# Minibinder substitutions against DsrE

The target was the bacterial sulfur reduction protein DsrE.

Target sequence: MAGKFCVSITNSQKDPDKVTVGFVVANAALGSEKDTMVFLSTDGVWAAVPGEAEKLNVGEPFAPLKDLMDKFVAGGGKILVCNPCLRFRKINPEKLIPGAVAAGGAALVEFLADGTPCISY

Starting binder sequence: SGLEEKFFRTIVASFEYDPKGPYGQRVVNALFEDLVEKAKEQGGQSDEEAERMRQAFADFLRRFAAEN

Modelled complex:
């Protein structure tokens, strides 16, 4: 029986290491057949802005961040983005990368409600 | 388990990992150790389960290196 898993990512531009490792773990959860959500908030929201992931690569031995994100979305992973965090940064919540959806806290709480494991980066 | 092995393989596949190279092994192990510590601190896993996971990943890396 598949379970749920959540990775909360609060760093991208400020610490690109964190967003890359966050997506490594998210892909691992998805690969082990977990229904997996990545929640991007605060500085993490920049990863969902088109063109920004390409600027955040940490380099070898890590795979490129955009490749990790594309694999996650293609594998059925869910990317939710903190809507107030986007608005604070003047980012249009309707112009995010494919597979990313701006959401309020209710969507996150609903996903976590049954005790879903969540790891933060 | 089979799902645990898929988890480990997906972690390694997220790197341009060379299991014979000392740099790649250090990075993968550091990532995994950080993950284990987060699972204890944030996810409530016991010290015993954390140690089991460390050993399982170490065993997996040895098998993975032998394949490649």
């Amino acid at each position: 029986m598949a379970g749920k898993f959540c990775v909360s990512i609060t760093n991208s531009q400020k610490d690109p290491d964190k967003v890359t490792v966050g997506f490594v773990v998210a892909n691992a959860a998805l690969g082990s057949e977990k229904d997996t959500m990545v929640f991007l908030s605060t500085d993490g929201v920049w990863a969902a802005v088109p063109g920004e992931a390409e600027k955040l690569n940490v380099g070898e031995p890590f795979a490129p961040l955009k490749d990790l994100m594309d694999k996650f979305v293609a594998g059925g992973g869910k990317i939710l983005v903190c809507n107030p965090c986007l608005r604070f940064r003047k980012i249009n919540p309707e112009k995010l990368i494919p597979g990313a959806v701006a959401a309020g806290g209710a969507a996150l709480v609903e996903f976590l409600a049954d005790g879903t494991p969540c790891i933060s980066y | 388990s089979g799902l645990e092995e898929k988890f480990f393989r997906t972690i390694v596949a997220s790197f341009e990992y060379d299991p014979k190279g000392p740099y790649g092994q250090r990075v993968v192990n550091a990532l995994f150790e950080d993950l284990v510590e987060k699972a204890k601190e944030q996810g409530g896993q016991s010290d015993e389960e954390a140690e089991r996971m460390r050993q399982a990943f170490a065993d997996f890396l040895r098998r993975f290196a032998a394949e490649n």

All complexes described here were modeled, so both contacts and binding outcomes are predictions rather than measurements.

1. E16R replaced a glutamate in the binder's loop. Its contacts were unknown because the starting design could not be placed reliably on the target. Predicted affinity rose sharply, and this mutant became the working design. Arg16 formed a salt bridge with target Asp67, lay against Ala63 and Pro64, and made a backbone-to-backbone hydrogen bond with Pro61. Reversing the charge probably turned repulsion from Asp67 into attraction.

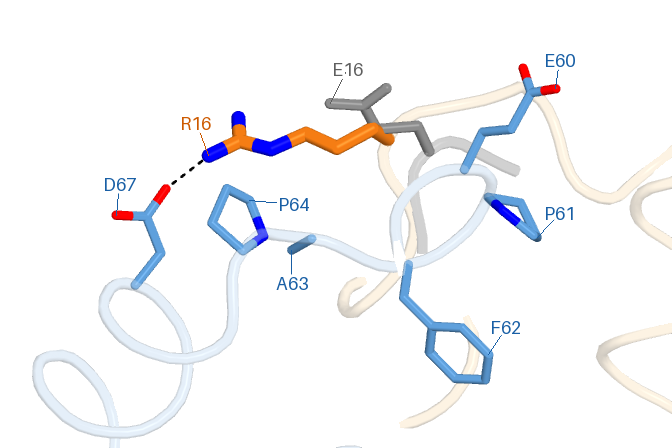
E16R is shown with the old side chain in gray, the new one in orange, and target residues Glu60 to Pro64 and Asp67 in blue. Here and below, any dashes link polar atoms that lie close in one sampled model; the discussion ignores those that don't recur across predictions.

2. A39M lengthened a residue in binder helix 2 that had only grazed target Ile119. In the models it appeared to boost binding, and it was kept. Met39 packed against target Phe5 and Ile119, and binder Gln42 also reached Ile119. The longer nonpolar chain likely covered strand surface that alanine had left open.

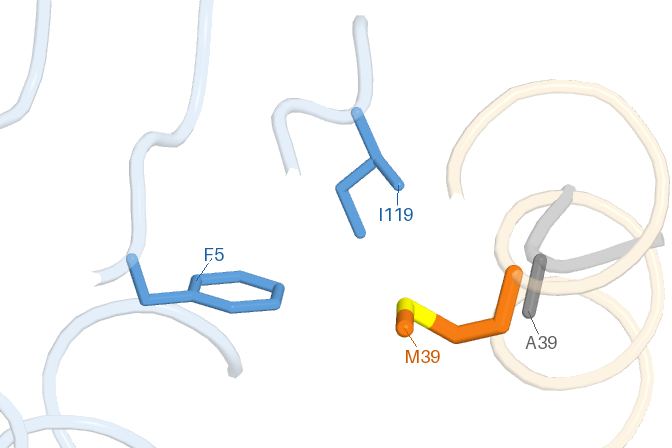
A39M is shown beside target Phe5 and Ile119.

3. F7Y added a hydroxyl to a helix 1 ring that rested on target Ala28, Ala29 and Ser32. With it in place, the binder was predicted to fall far short of the working design, so Phe7 stayed. Tyr7 touched Ala28 and Ser32 but lost Ala29. The close fit against this target helix may have left no room for a polar hydroxyl.

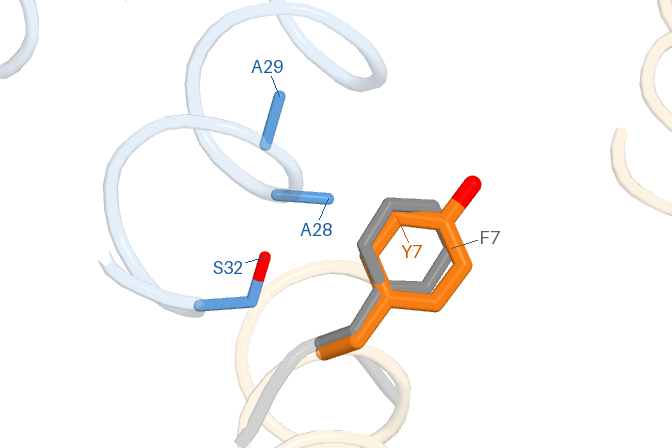
F7Y is shown with target Ala28, Ala29 and Ser32.

4. K6R exchanged a helix 1 lysine that formed a salt bridge with target Glu33. Predicted binding essentially did not move, and Lys6 was retained. Arg6 kept the bridge and added packing against Glu33, suggesting that either positive side chain served about equally well.

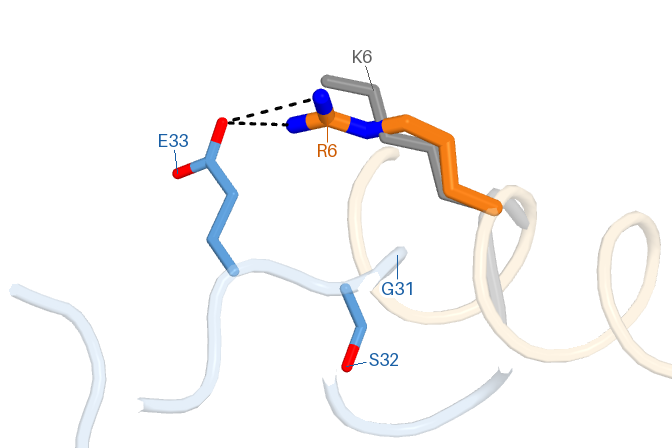
K6R is shown near target Gly31, Ser32 and Glu33.

5. I11M and L35I were made together. Ile11 in helix 1 had touched target Ala28, and Leu35 in helix 2 had touched target Val25. The mutant was expected to hold the target more weakly and was set aside. Both new residues kept those partners, while binder Thr10 reached target Gly31 and binder Asp34 hydrogen-bonded to target Tyr121. These contacts did not explain the decline, and neither substitution could be singled out.

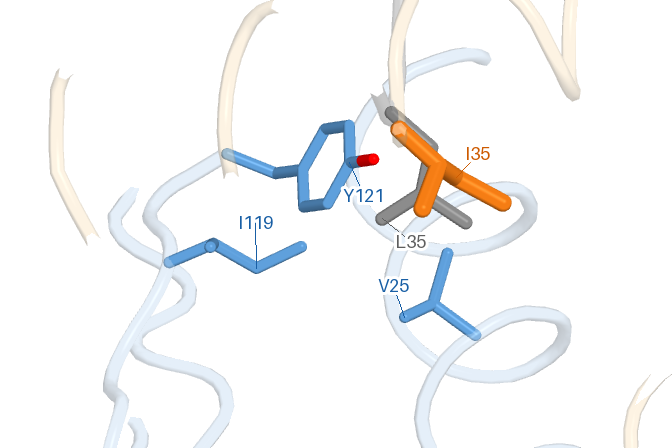
L35I is shown with target Val25, Ile119 and Tyr121.

6. F15M and G43A changed helix 1 Phe15, which lay on target Pro61 and Phe62, and helix 2 Gly43, which just brushed target Ile119. Modeled engagement of the target intensified, and both were carried forward. Met15 touched only Phe62, and Ala43 met target Pro117. Binder Ile11 gained target Val24, while binder Met39 lost Ile119. Alanine may have steadied the helix while adding a small contact, but the gain could be assigned only to the pair.

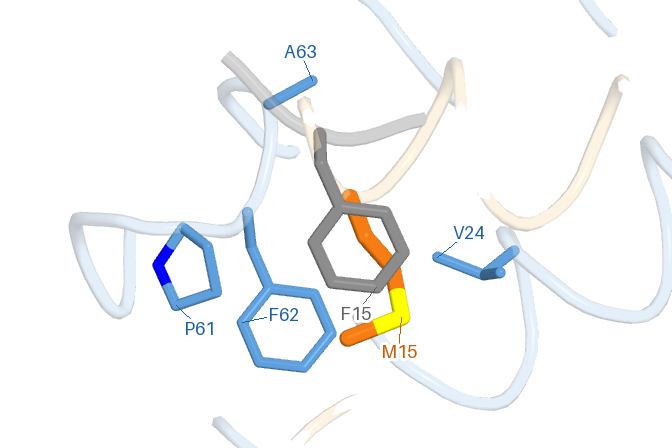
F15M is shown among target Val24, Pro61, Phe62 and Ala63.

7. K38L replaced a helix 2 lysine that ran along target Ile119, Ser120 and Tyr121 and hydrogen-bonded to the Ser120 backbone. Predicted affinity dropped steeply, so the working design kept Lys38. Leu38 reached only Tyr121, and binder Ala43 came away from target Pro117. This strand probably suited lysine's combination of a long carbon chain and a hydrogen-bonding tip.

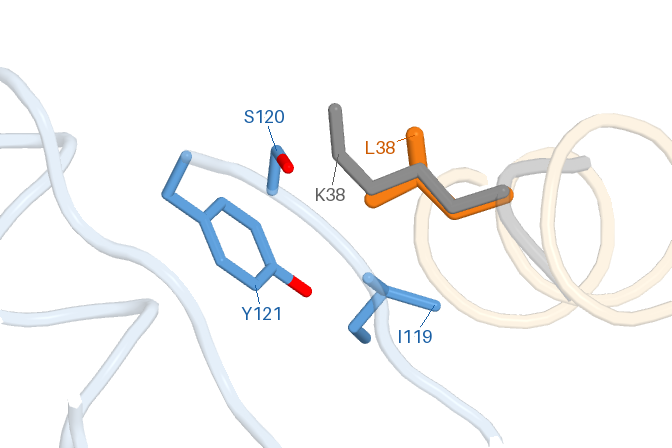
K38L is shown against target Ile119, Ser120 and Tyr121.

8. Y23W enlarged a helix 2 aromatic residue that contacted target Glu60 and Pro61. The substitution appeared neutral for computed binding and was not adopted. Trp23 had no consistent target contact, which suggested that the tyrosine's contacts had contributed little.

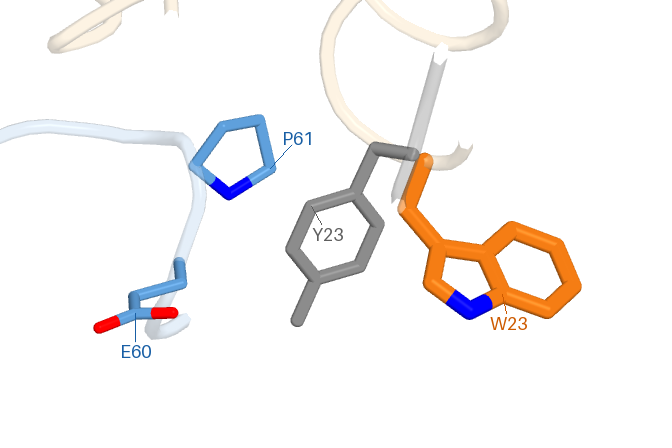
Y23W is shown with target Glu60 and Pro61.

9. K38I and A43E altered two helix 2 residues: Lys38, which spanned target Ile119 to Tyr121 and bonded to the Ser120 backbone, and Ala43, which touched target Pro117. With both in place, the binder was predicted to underperform the working design by a wide margin, and neither was kept. The mutant had no reliable placement from which to read contacts. Loss of the lysine's hydrogen bond, a new charge beside Pro117, or both could have been responsible.

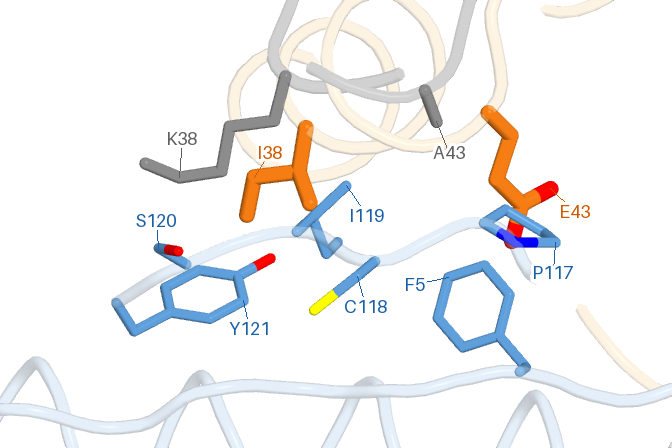
K38I and A43E are overlaid on the earlier design's pose, with target Phe5 and Pro117 to Tyr121.

10. A43H put a ring in place of the helix 2 methyl group that met target Pro117. This pushed predicted binding far downward, and Ala43 remained. His43 still touched Pro117, but binder Lys38 lost its packing against target Ser120, and binder Gln42 lost target Ile119. The extra bulk may have eased helix 2 away from the strand.

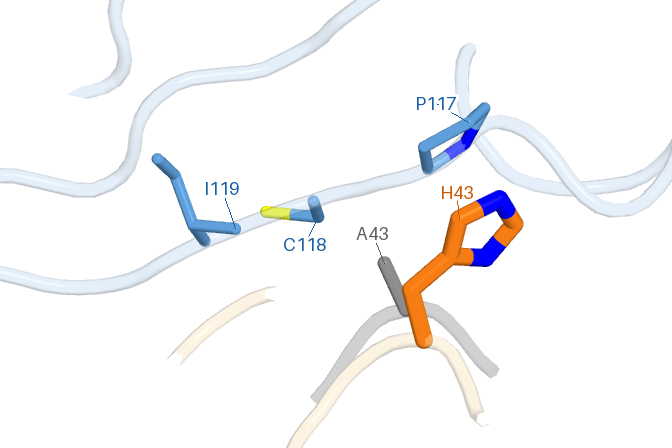
A43H is shown beside target Pro117, Cys118 and Ile119.

11. G24H added a side chain early in helix 2, where glycine had made no lasting target contact. The mutant was expected to hold the target more tightly and became the working design. His24 settled against target Pro61. Rings often pack well on proline, and this added contact with the target loop plausibly accounted for the gain.

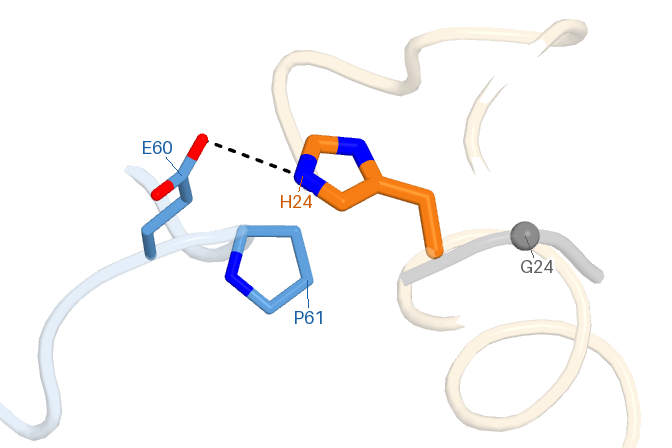
G24H is shown near target Glu60 and Pro61.

12. D34F and M39F introduced two rings into helix 2, where Asp34 had skimmed target Tyr121 and Met39 had rested on target Phe5. Modeled engagement waned severely, and the pair was dropped. No dependable binding arrangement emerged. One or both rigid rings may have crowded the target strands, although their effects were not separated.

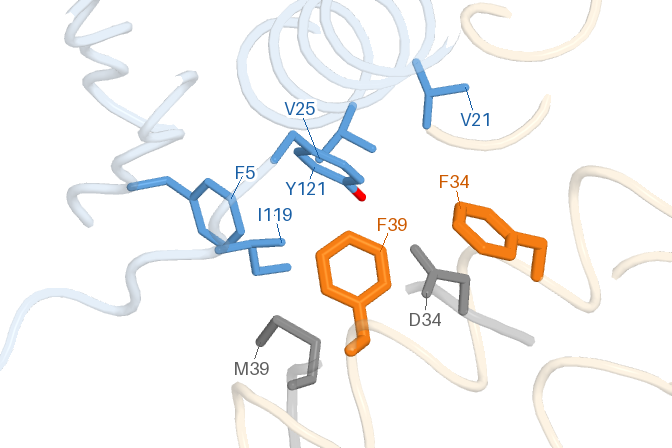
D34F and M39F are shown with target Phe5, Val21, Val25, Ile119 and Tyr121.

13. K6R was tried again on the updated working design, in which helix 1 Lys6 still paired with target Glu33. Predicted affinity was about level, and lysine stayed. Arg6 again packed against Glu33 and preserved the salt bridge, so the extra contact seemed to offer little.

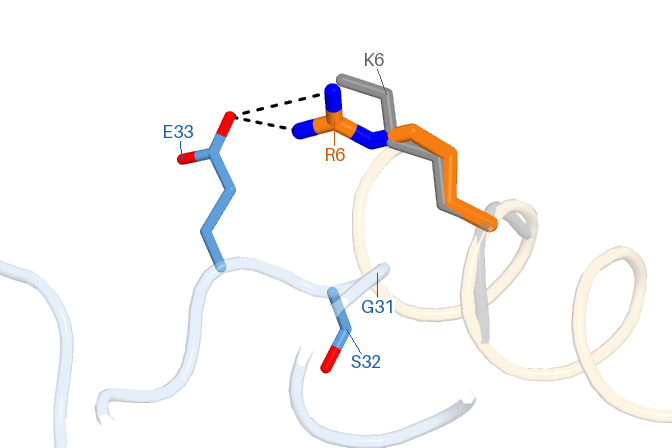
K6R is shown alongside target Gly31, Ser32 and Glu33.

14. K6G removed the same side chain that bridged to target Glu33. In the models binding appeared largely unaffected, and the working design was left as it was. Gly6 made only glancing contact with target Gly31 and Ser32. Taken with the arginine mutants, this implied that the bridge added little, perhaps because water competed for the charges.

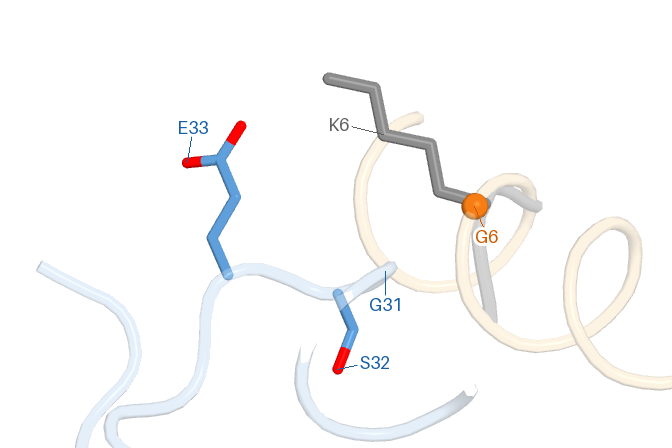
K6G is shown with target Gly31, Ser32 and Glu33.

15. S14L replaced a helix 1 serine that touched target Val24 and shared a backbone-to-backbone hydrogen bond with target Ala63. With leucine in place, the binder was predicted to roughly match the working design, which retained Ser14. Leu14 kept both interactions and reached target Asn27, Leu68 and Lys71. Binder Arg16 added hydrogen bonds to the backbone of target Pro61 and Phe62, and binder Tyr23 touched Pro61. The contacts did not explain why these additions brought no benefit.

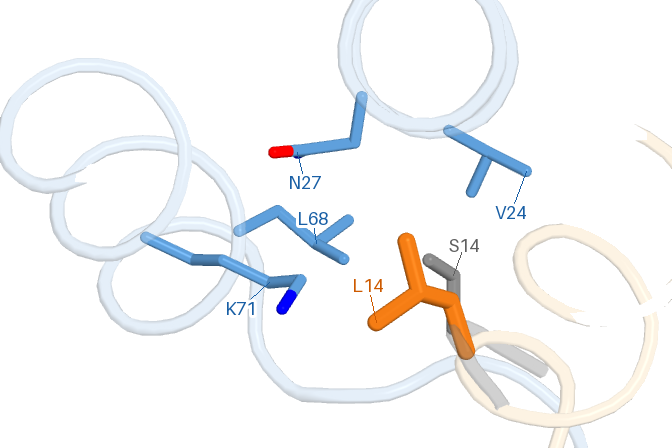
S14L is shown among target Val24, Asn27, Leu68 and Lys71.

16. L3I and L31E changed helix 1 Leu3, which lay against target Ser32 and Glu33, and helix 2 Leu31, which nestled among target Val21, Val24 and Phe62. Together they drove predicted binding sharply downward and were discarded. The mutant could not be positioned with any certainty. Placing glutamate in a hydrophobic patch was a plausible cause, but a contribution from L3I could not be excluded.

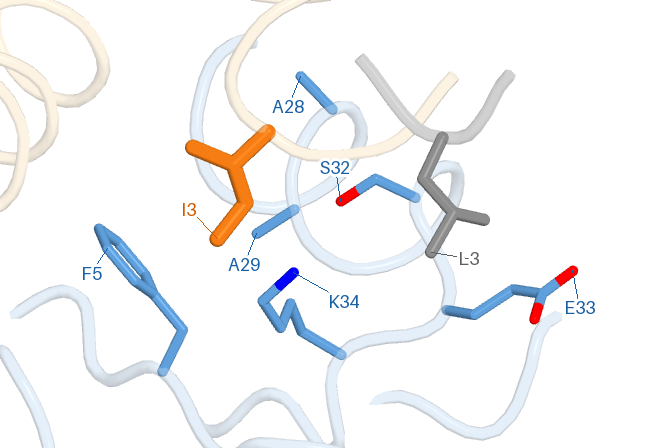
L3I is overlaid on the earlier design's pose, with target Phe5, Ala28, Ala29, Ser32, Glu33 and Lys34.

The best design in the series was mutant 11, which carried F15M, E16R, G24H, A39M and G43A. It was predicted to bind far better than the starting design, and its interface was modeled with confidence.

Final binder sequence: SGLEEKFFRTIVASMRYDPKGPYHQRVVNALFEDLVEKMKEQAGQSDEEAERMRQAFADFLRRFAAEN

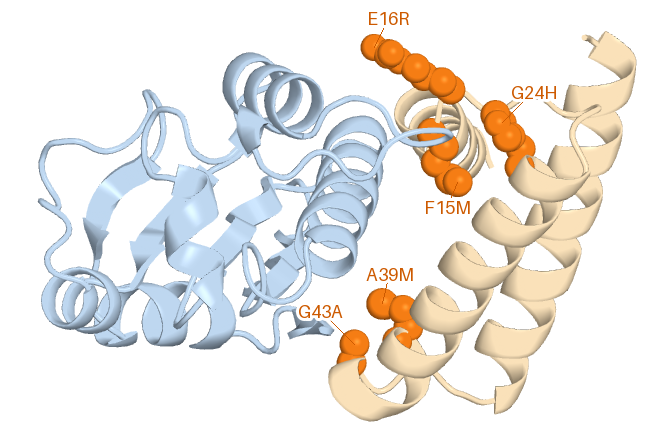
The final complex is shown with the target in pale blue, the binder in pale orange, and side chains that differ from the start as orange spheres.

Overall, the predictions favored a binder that covered three parts of DsrE. Around the target's Pro61 loop, they favored a positive residue at binder position 16, where arginine paired with target Asp67, and histidine over glycine at binder position 24. Binder Met15 and Val27 supplied nonpolar packing on target Pro61 and Phe62, while the backbones of binder Ser14 and Arg16 hydrogen-bonded to the loop.

Along the target helix from Val21 to Ser32, the favored binder face was mostly hydrophobic, comprising Leu3, Phe7, Thr10, Ile11, Leu31 and Leu35. At the target strands, the models preferred a long hydrogen-bond donor at binder position 38 (lysine), a flexible nonpolar chain at 39 (methionine) and a small residue at 43 (alanine), with binder Gln42 also bonding to the target Ser120 backbone.

The predictions argued against tyrosine at binder position 7, leucine at 38 and histidine at 43. Glutamate at 31 or 43, phenylalanine at 34 or 39, and reshaped side chains at 11 or 35 were also suspect, though tested only in pairs. Binder positions 6, 14 and 23 tolerated the substitutions tried, and added contacts alone did not ensure better predicted binding.